Nanobody variants against a Massilia NusB/RsmB/TIM44 domain-containing protein

The target was a NusB/RsmB/TIM44 domain-containing protein from Massilia.

Target sequence, possibly a single domain: MMHSRAESDLGRVQSLRLVLYRILFTHEVTDFAGLAQTQASLIRADHDDETLERIAAALAWATNRPNFDYKSLLPYLPHSSARLYDYLCKLARALGVA

Starting nanobody, numbered sequentially along the chain: EVQLVESGGGLVQPGRSLTLSCAASGFSIEGQVSGWYRQAPGKQRELVAAIMDSRIRYADSVKGRFTISRDNAKNSIYLQMNSLRPEDTALYYCAILYFPPVGGKTTQILFYWGQGTQVTVSS

The two are predicted to dock like this:
């Protein structure tokens, strides 16, 4: 099955989904710093270099966009878009992107 | 072709119980995130429950009353709804977040919705 990936917005959306699905069951977490460190290690372990480069690019994009509707990216996200932005910034830092 | 078929909705009196079922075909639900949303008239769709492996999450309004479960052999998820209240009246949707197999050419995460099954709780 082939999906179109011709647009950078679509590739960015999919890369953000690849990091956000990992926190679908974190509704009780209030401190994202530790979560981001743990998830950075898992993300590095689970993905090849090409995918990690796409994730890094998507995170770099996200760190300048606090008002993007991050909650709409996946159906089960347990945090507001503002809290998801905070998490993505911490994750970017943990992965050495920012 | 991917299909999600919900069933088990109906009209019931307050305090009664219903079991919703969602049968998936076209892919295996094992290892995927599955769950239930609901939408009451004039309101936004809201999470009811989600399950991934042994991890489960419920909306606060249904904790202690609703139980989500999964049967990988039947490729189905279930929602047991006890102590139903009029505010549980809604169209209930099965939803599945699918991750393509590791090592394939597609890395796209997909999500699928069923058509919904109506639950009406009224005297």
């Amino acid at each position: 099955m082939m999906h179109s990936r011709a647009e950078s917005d679509l590739g960015r959306v999919q890369s953000l989904r690849l990091v956000l699905y990992r926190i679908l069951f974190t509704h009780e977490v209030t401190d994202f710093a530790g979560l981001a460190q743990t998830q950075a290690s898992l993300i590095r372990a689970d993905h090849d270099d090409e995918t990690l480069e796409r994730i890094a690019a998507a995170l770099a994009w996200a760190t300048n966009r606090p008002n993007f509707d991050y909650k709409s990216l996946l159906p089960y996200l347990p945090h507001s878009s503002a809290r998801l932005y905070d998490y993505l910034c911490k994750l970017a830092r943990a992965l050495g992107v920012a | 072709e991917v299909q999600l078929v919900e069933s088990g909705g109906g009209l019931v009196q307050p305090g009664r119980s219903l079991t919703l079922s969602c049968a998936a075909s076209g892919f295996s639900i094992e290892g995927q995130v599955s769950g239930w949303y609901r939408q009451a008239p004039g309101k936004q769709r809201e999470l009811v429950a989600a399950i991934m492996d042994s991890r489960i999450r419920y909306a606060d309004s249904v904790k202690g009353r609703f139980t989500i479960s999964r049967d990988n052999a039947k490729n189905s998820i279930y929602l047991q709804m006890n102590s139903l209240r009029p505010e549980d009246t809604a169209l209930y949707y099965c939803a599945i977040l699918y991750f393509p197999p590791v090592g394939g050419k597609t890395t796209q995460i997909l999500f699928y919705w069923g058509q919904g099954t109506q639950v009406t709780v009224s005297s």

All structures and changes in binding described here were computed predictions, and none was measured.

1. We begin with R57->P in the binder's CDR2. The arginine lay against target F25, H27 and P78 and hydrogen-bonded to the backbone of target Y76. The result was a predicted loss, so the starting design remained the running best. The variant could not be placed reliably on the target. Proline lacks arginine's reach and hydrogen-bond donors, and it also constrains the backbone, any of which may have mattered.

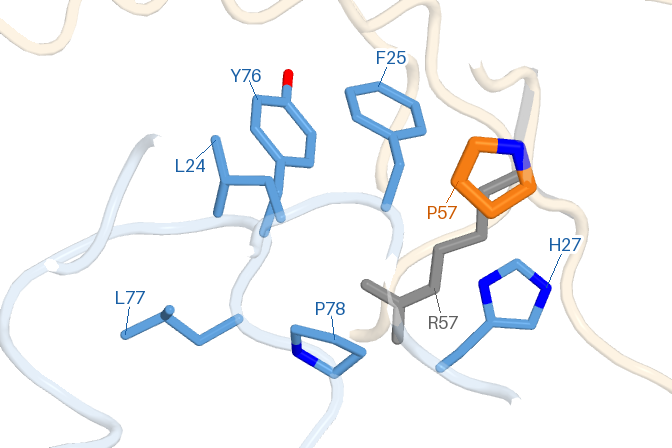
R57->P is overlaid on the earlier pose near target F25, H27, Y76 and P78, with the old side chain gray, the new one orange and target residues blue. Only one of the repeated predictions is pictured each time, with dashes for its possible hydrogen bonds; the text goes by what most predictions agree on, which may be fewer bonds.

2. Next came R55->S/I109->V. In CDR2, R55 touched target F25. In CDR3, I109 contacted target R17, L18 and Y21, and its backbone hydrogen-bonded to target Q14. Together the mutations gave a predicted loss, with no dependable binding geometry. Each shortened a side chain and may have thinned the packing, but their effects could not be separated.

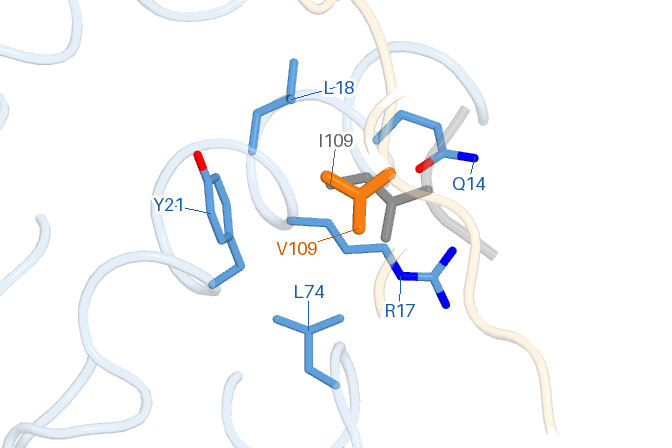
I109->V is shown with target Q14, R17, L18 and Y21.

3. M52->Q/L110->Y changed a CDR2 methionine that rested on target F25 and a CDR3 leucine with no consistent target contact. A predicted gain made this the running best, and both mutations were carried forward. Q52 still touched F25, Y110 found no lasting partner, and the binder shifted on the target. In the new pose, binder R57 also hydrogen-bonded to the backbone of target L24. The repositioning may have helped, but the mutated residues' own contacts did not explain the gain.

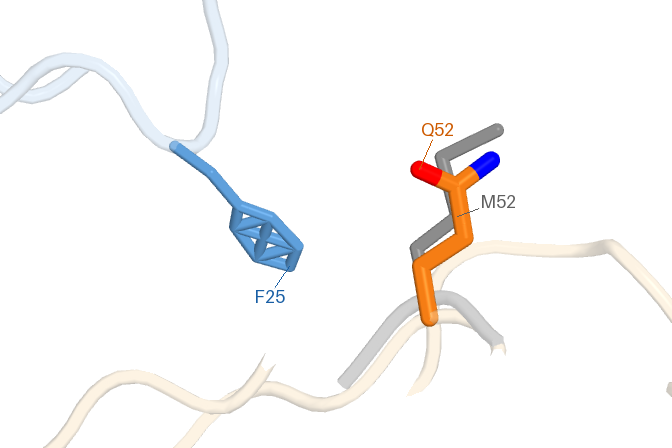
M52->Q is shown beside target F25.

4. A50->W/R55->F put two aromatic residues into CDR2. A50 had sat against target F25 and Y76, and R55 against F25. The predicted loss was large, and no reliable complex emerged. Tryptophan may have been too bulky for a space that fitted alanine, although the mutation at position 55 could also have contributed.

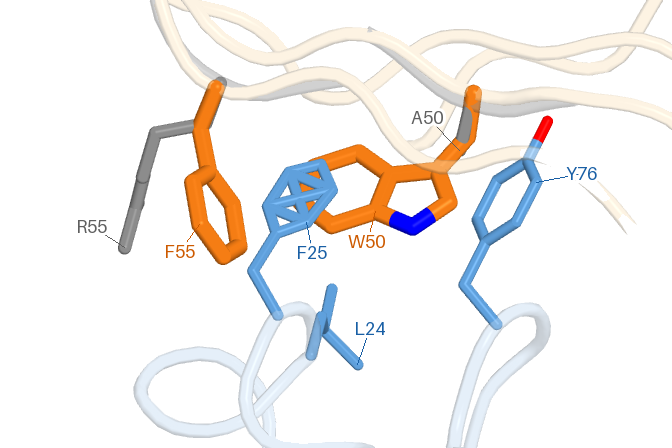
A50->W/R55->F is overlaid on the earlier pose beside target L24, F25 and Y76.

5. R57->S replaced the CDR2 arginine that now hydrogen-bonded to the backbone of target L24 and Y76 while lying against F25, H27 and P78. This brought a predicted loss. Serine kept only the F25 contact. It can donate a hydrogen bond, but it was probably too short to reach the backbone groups that arginine had bridged.

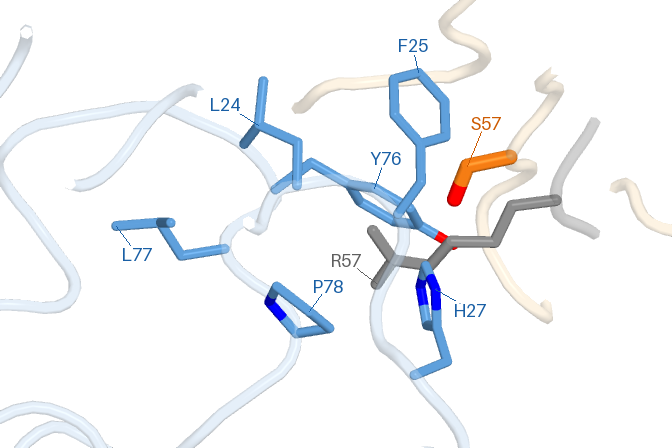
R57->S is shown with target L24, F25, H27, Y76 and P78.

6. In CDR1, V33->F enlarged a side chain nestled against target L24, F25 and Y76. The outcome was a predicted loss. Phenylalanine touched the same residues, and binder R57 gained further contact with target Y76. However, binder G35 and Y37 lost their hydrogen bonds to that tyrosine, and binder A50 no longer touched it. The larger ring apparently kept its own partners while disturbing those of its neighbors.

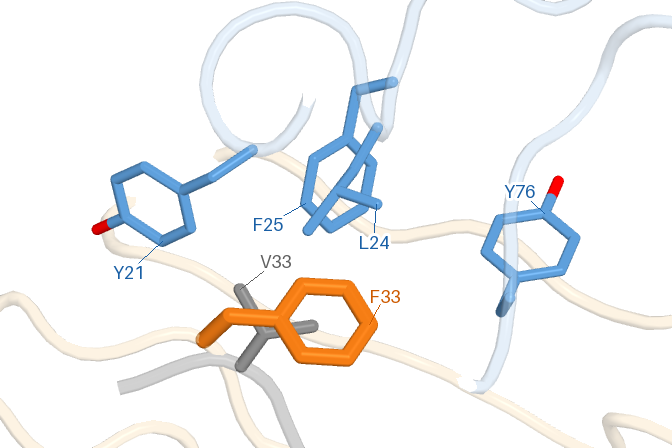
V33->F is shown among target Y21, L24, F25 and Y76.

7. R57->S/F111->L paired the serine substitution at the bridging CDR2 arginine with a mutation in CDR3, where F111 contacted target R17, L74 and P75. The pair produced a predicted loss. S57 retained only target F25, and L111 only target P75. Since the serine had been unfavorable alone, this variant said little about the leucine.

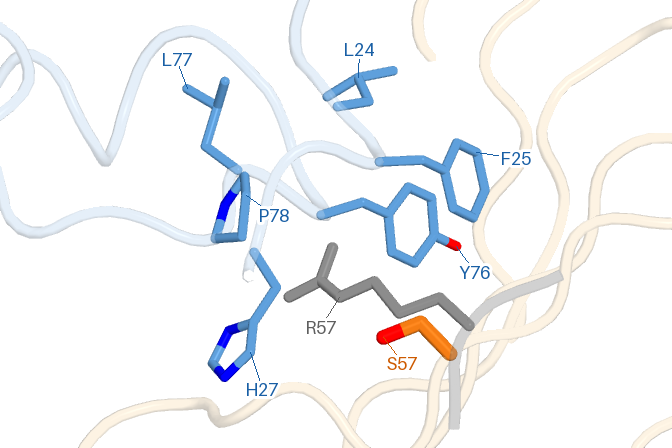
The R57->S mutation is drawn near target L24, F25, H27, Y76 and P78.

8. R57->W/T107->I exchanged the same arginine, with its bonds to target L24 and Y76, along with a CDR3 threonine that only grazed target L18 and T51. A large predicted loss followed. W57 lay against target F25 and H27 and hydrogen-bonded to H27, while I107 made no persistent contact. The new bond probably could not replace arginine's hold on the target backbone, though the isoleucine's share was unknown.

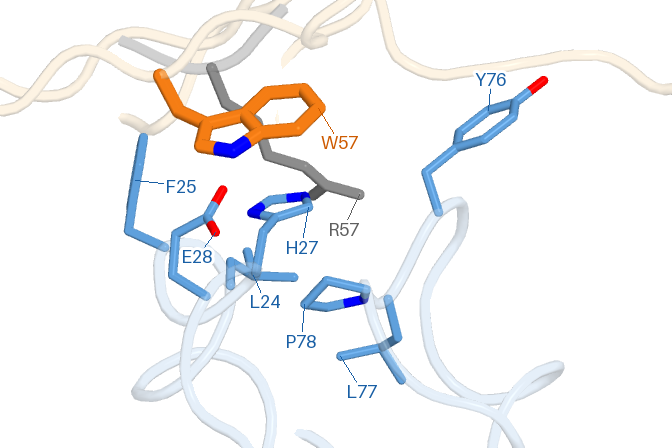
R57->W is shown with target L24, F25, H27, Y76 and P78.

9. At the base of CDR3, A95->Y altered a residue that touched target Y76 and hydrogen-bonded to it through the binder's backbone. The variant showed a predicted loss. Y95 made contact with target P75 and Y76, but the hydrogen bond was gone. A small side chain here likely let the target tyrosine approach the binder's main chain.

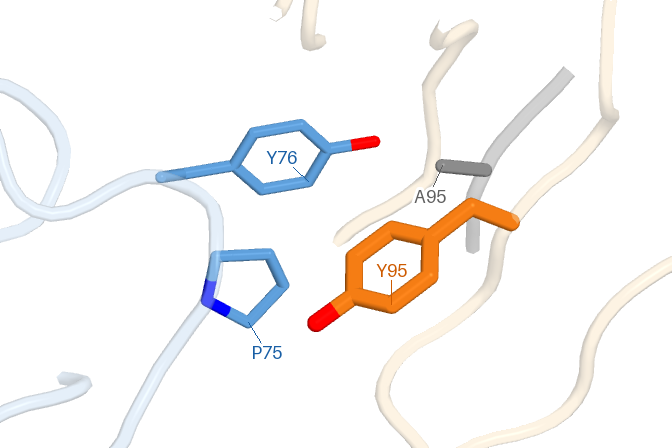
A95->Y is shown beside target P75 and Y76.

10. V33->K/R57->K placed lysines in CDR1 and CDR2. The valine had touched target L24, F25 and Y76, and the arginine had bonded to the backbone of that same patch. This gave a large predicted loss and left the binding pose uncertain. K33 may have buried a charge among hydrophobic residues. K57 preserved the charge but lacked arginine's flat guanidinium group, which donates hydrogen bonds in several directions. Either could have been responsible.

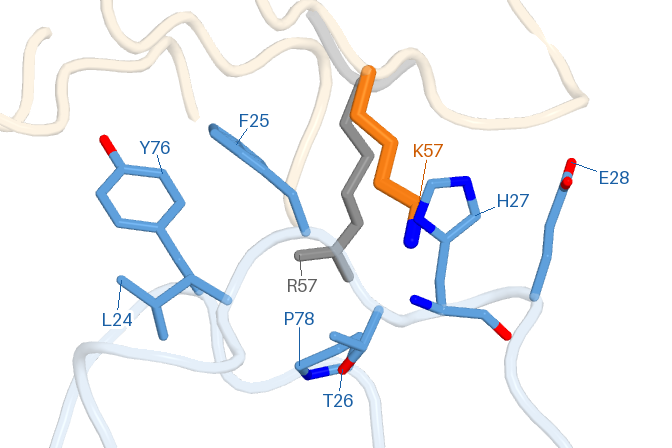
R57->K is overlaid on the earlier pose near target L24, F25, H27, Y76 and P78.

11. S34->I/R57->I replaced a CDR1 serine in marginal contact with target Y76 and the CDR2 arginine that linked target L24 and Y76. Relative to the running best, it was a predicted loss. I34 remained peripheral. I57 touched target F25 and H27 without the backbone bonds, and binder A50 lost contact with F25. Hydrophobic contact at position 57 seemed insufficient, although neither mutation was tested alone.

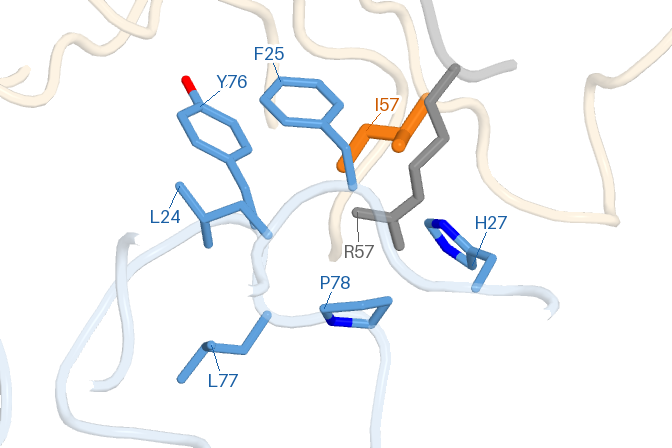
R57->I is shown with target L24, F25, H27, Y76 and P78.

12. R55->W/R57->M removed two CDR2 arginines that lay against target F25, the second also bonding to the target backbone. There was a large predicted loss, and the modelled placement was too uncertain to interpret. Methionine is long and flexible, but its side chain cannot donate hydrogen bonds. That plausibly contributed, as might the bulk of W55.

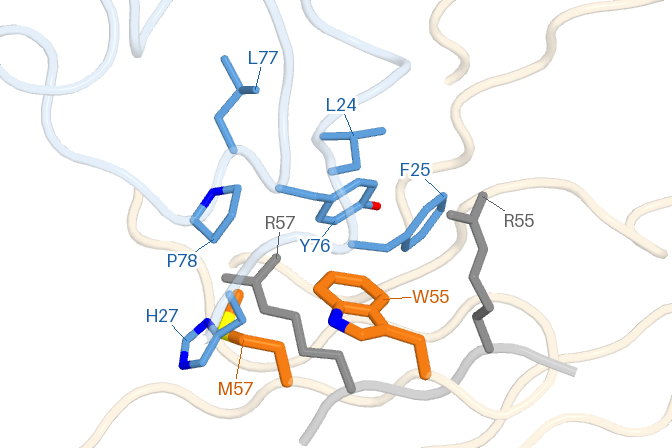
R55->W/R57->M is shown near target L24, F25, H27, Y76 and P78.

13. Back in CDR3, F111->D put a short acid in place of the ring that contacted target R17, L74 and P75. It yielded a predicted gain and became the running best. D111 kept the P75 contact and formed a salt bridge with R17. Elsewhere in the loop, binder K105 gained a hydrogen bond to the backbone of target A45 and contact with target D46. Pairing with the charge of R17 was probably worth more than covering it with a ring.

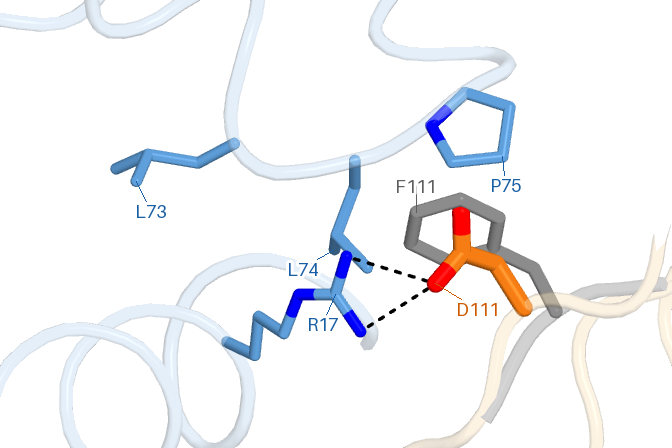
F111->D is shown with target R17, L74 and P75.

14. G35->W/R55->F changed the CDR1 glycine whose backbone hydrogen-bonded to target Y76, and the CDR2 arginine beside target F25. The variant suffered a large predicted loss. F55 still touched F25, and W35 met target P75 and Y76 but lacked the hydrogen bond. Binder V33 and Y37 also lost their hold on Y76. New contacts, from binder R57 to Y76 and from CDR3 to target H47, did not compensate. Tryptophan likely crowded the tyrosine's site, though its effect was not isolated.

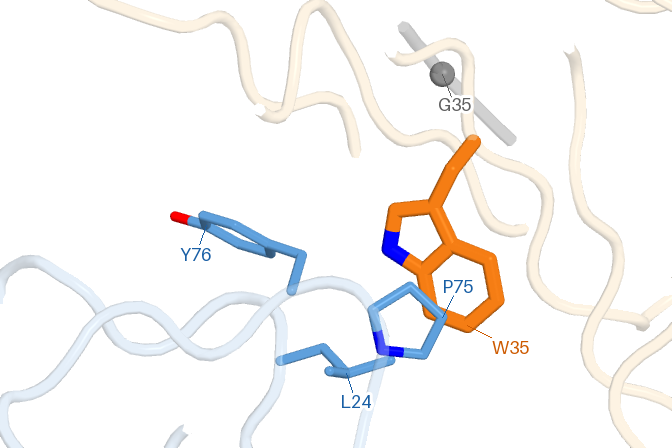
G35->W is shown beside target L24, P75 and Y76.

15. G35->P altered only that glycine, with its backbone bond to target Y76. Here the predicted loss was also large. P35 had no stable target contact, binder A95 let go of Y76, and binder K105 lost a bond to the backbone of target D46. Binder Y37 did gain a bond to the backbone of target P75. Proline has no backbone NH and its ring takes up room, so it probably spoiled the close fit around Y76.

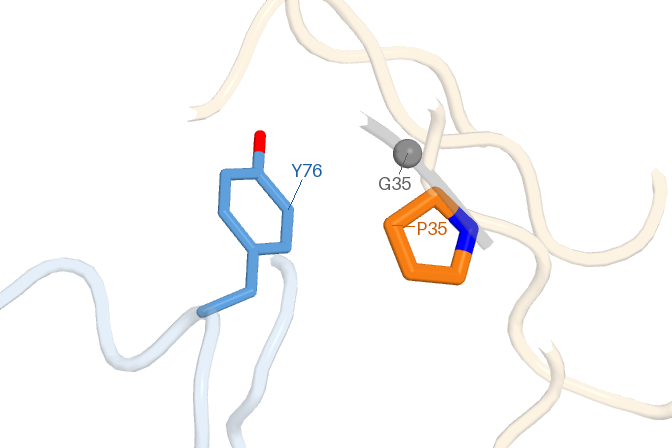
G35->P is shown beside target Y76.

16. K105->R/T106->I changed adjacent CDR3 residues. The lysine had hydrogen-bonded to the backbone of target A45 and D46 and rested on D46, while the threonine only brushed target L18, Y21 and H47. The pair delivered a predicted gain and was kept in the running best. R105 retained the D46 backbone bond and lay against H47, and I106 settled against Y21. Better packing on these rings may explain the gain, but neither mutation could be credited alone.

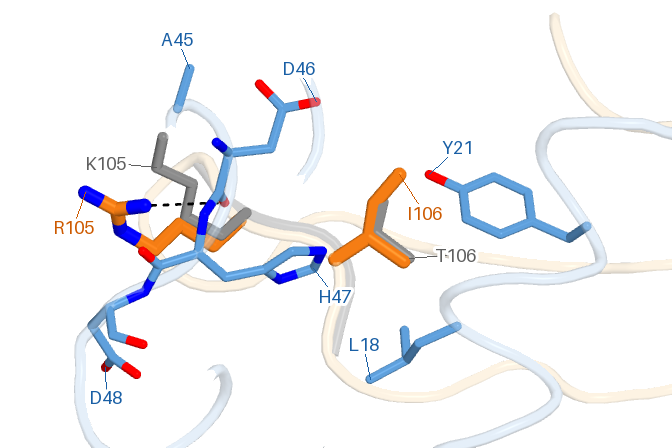
K105->R/T106->I is shown with target L18, Y21, A45, D46 and H47.

17. Q108->D shortened a CDR3 side chain that lay against target Q14 and gave it a negative charge. A predicted loss left the running best unchanged. D108 only skimmed target Q14 and L18, and binder I109 lost its backbone hydrogen bond to Q14. Glutamine's longer reach may have helped hold this stretch of the loop in place.

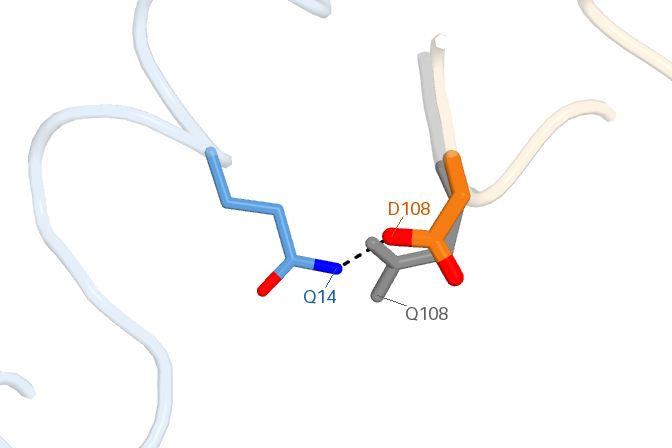
Q108->D is shown beside target Q14.

The best design overall was variant 16, carrying M52->Q/K105->R/T106->I/L110->Y/F111->D. It showed a large predicted gain over the start, and its interface was modelled with confidence.

Final sequence: EVQLVESGGGLVQPGRSLTLSCAASGFSIEGQVSGWYRQAPGKQRELVAAIQDSRIRYADSVKGRFTISRDNAKNSIYLQMNSLRPEDTALYYCAILYFPPVGGRITQIYDYWGQGTQVTVSS

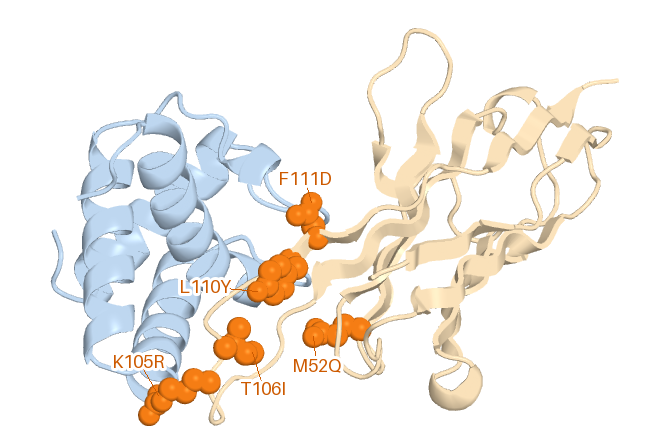
The final complex is shown with the target pale blue, the binder pale orange and the side chains that differ from the start as orange spheres.

So what did this target want from a binder? The predictions favored a close fit around target F25, P75 and Y76. On the binder, that meant glycine at 35 and alanine at 95, whose backbones bonded to Y76, with a compact valine at 33 and probably a small residue at 50. Binder Y37, L47, L97 and W113 completed this surface but were never varied. Arginine was favored at 57, where it combined packing with hydrogen bonds to the target backbone. Every variant that replaced it gave a predicted loss.

Along CDR3, the predictions favored aspartate at 111 opposite target R17, and glutamine over aspartate at 108 beside target Q14. Binder I109 covered target R17, L18 and Y21 and was changed only alongside another mutation. Binder R105 with I106, and Q52 with Y110, were supported only as pairs. The changes to avoid were added bulk around target Y76, proline at binder positions 35 or 57, and possibly a charge at 33. Around that tyrosine, larger side chains often kept contact while backbone hydrogen bonds disappeared, and predicted binding fell.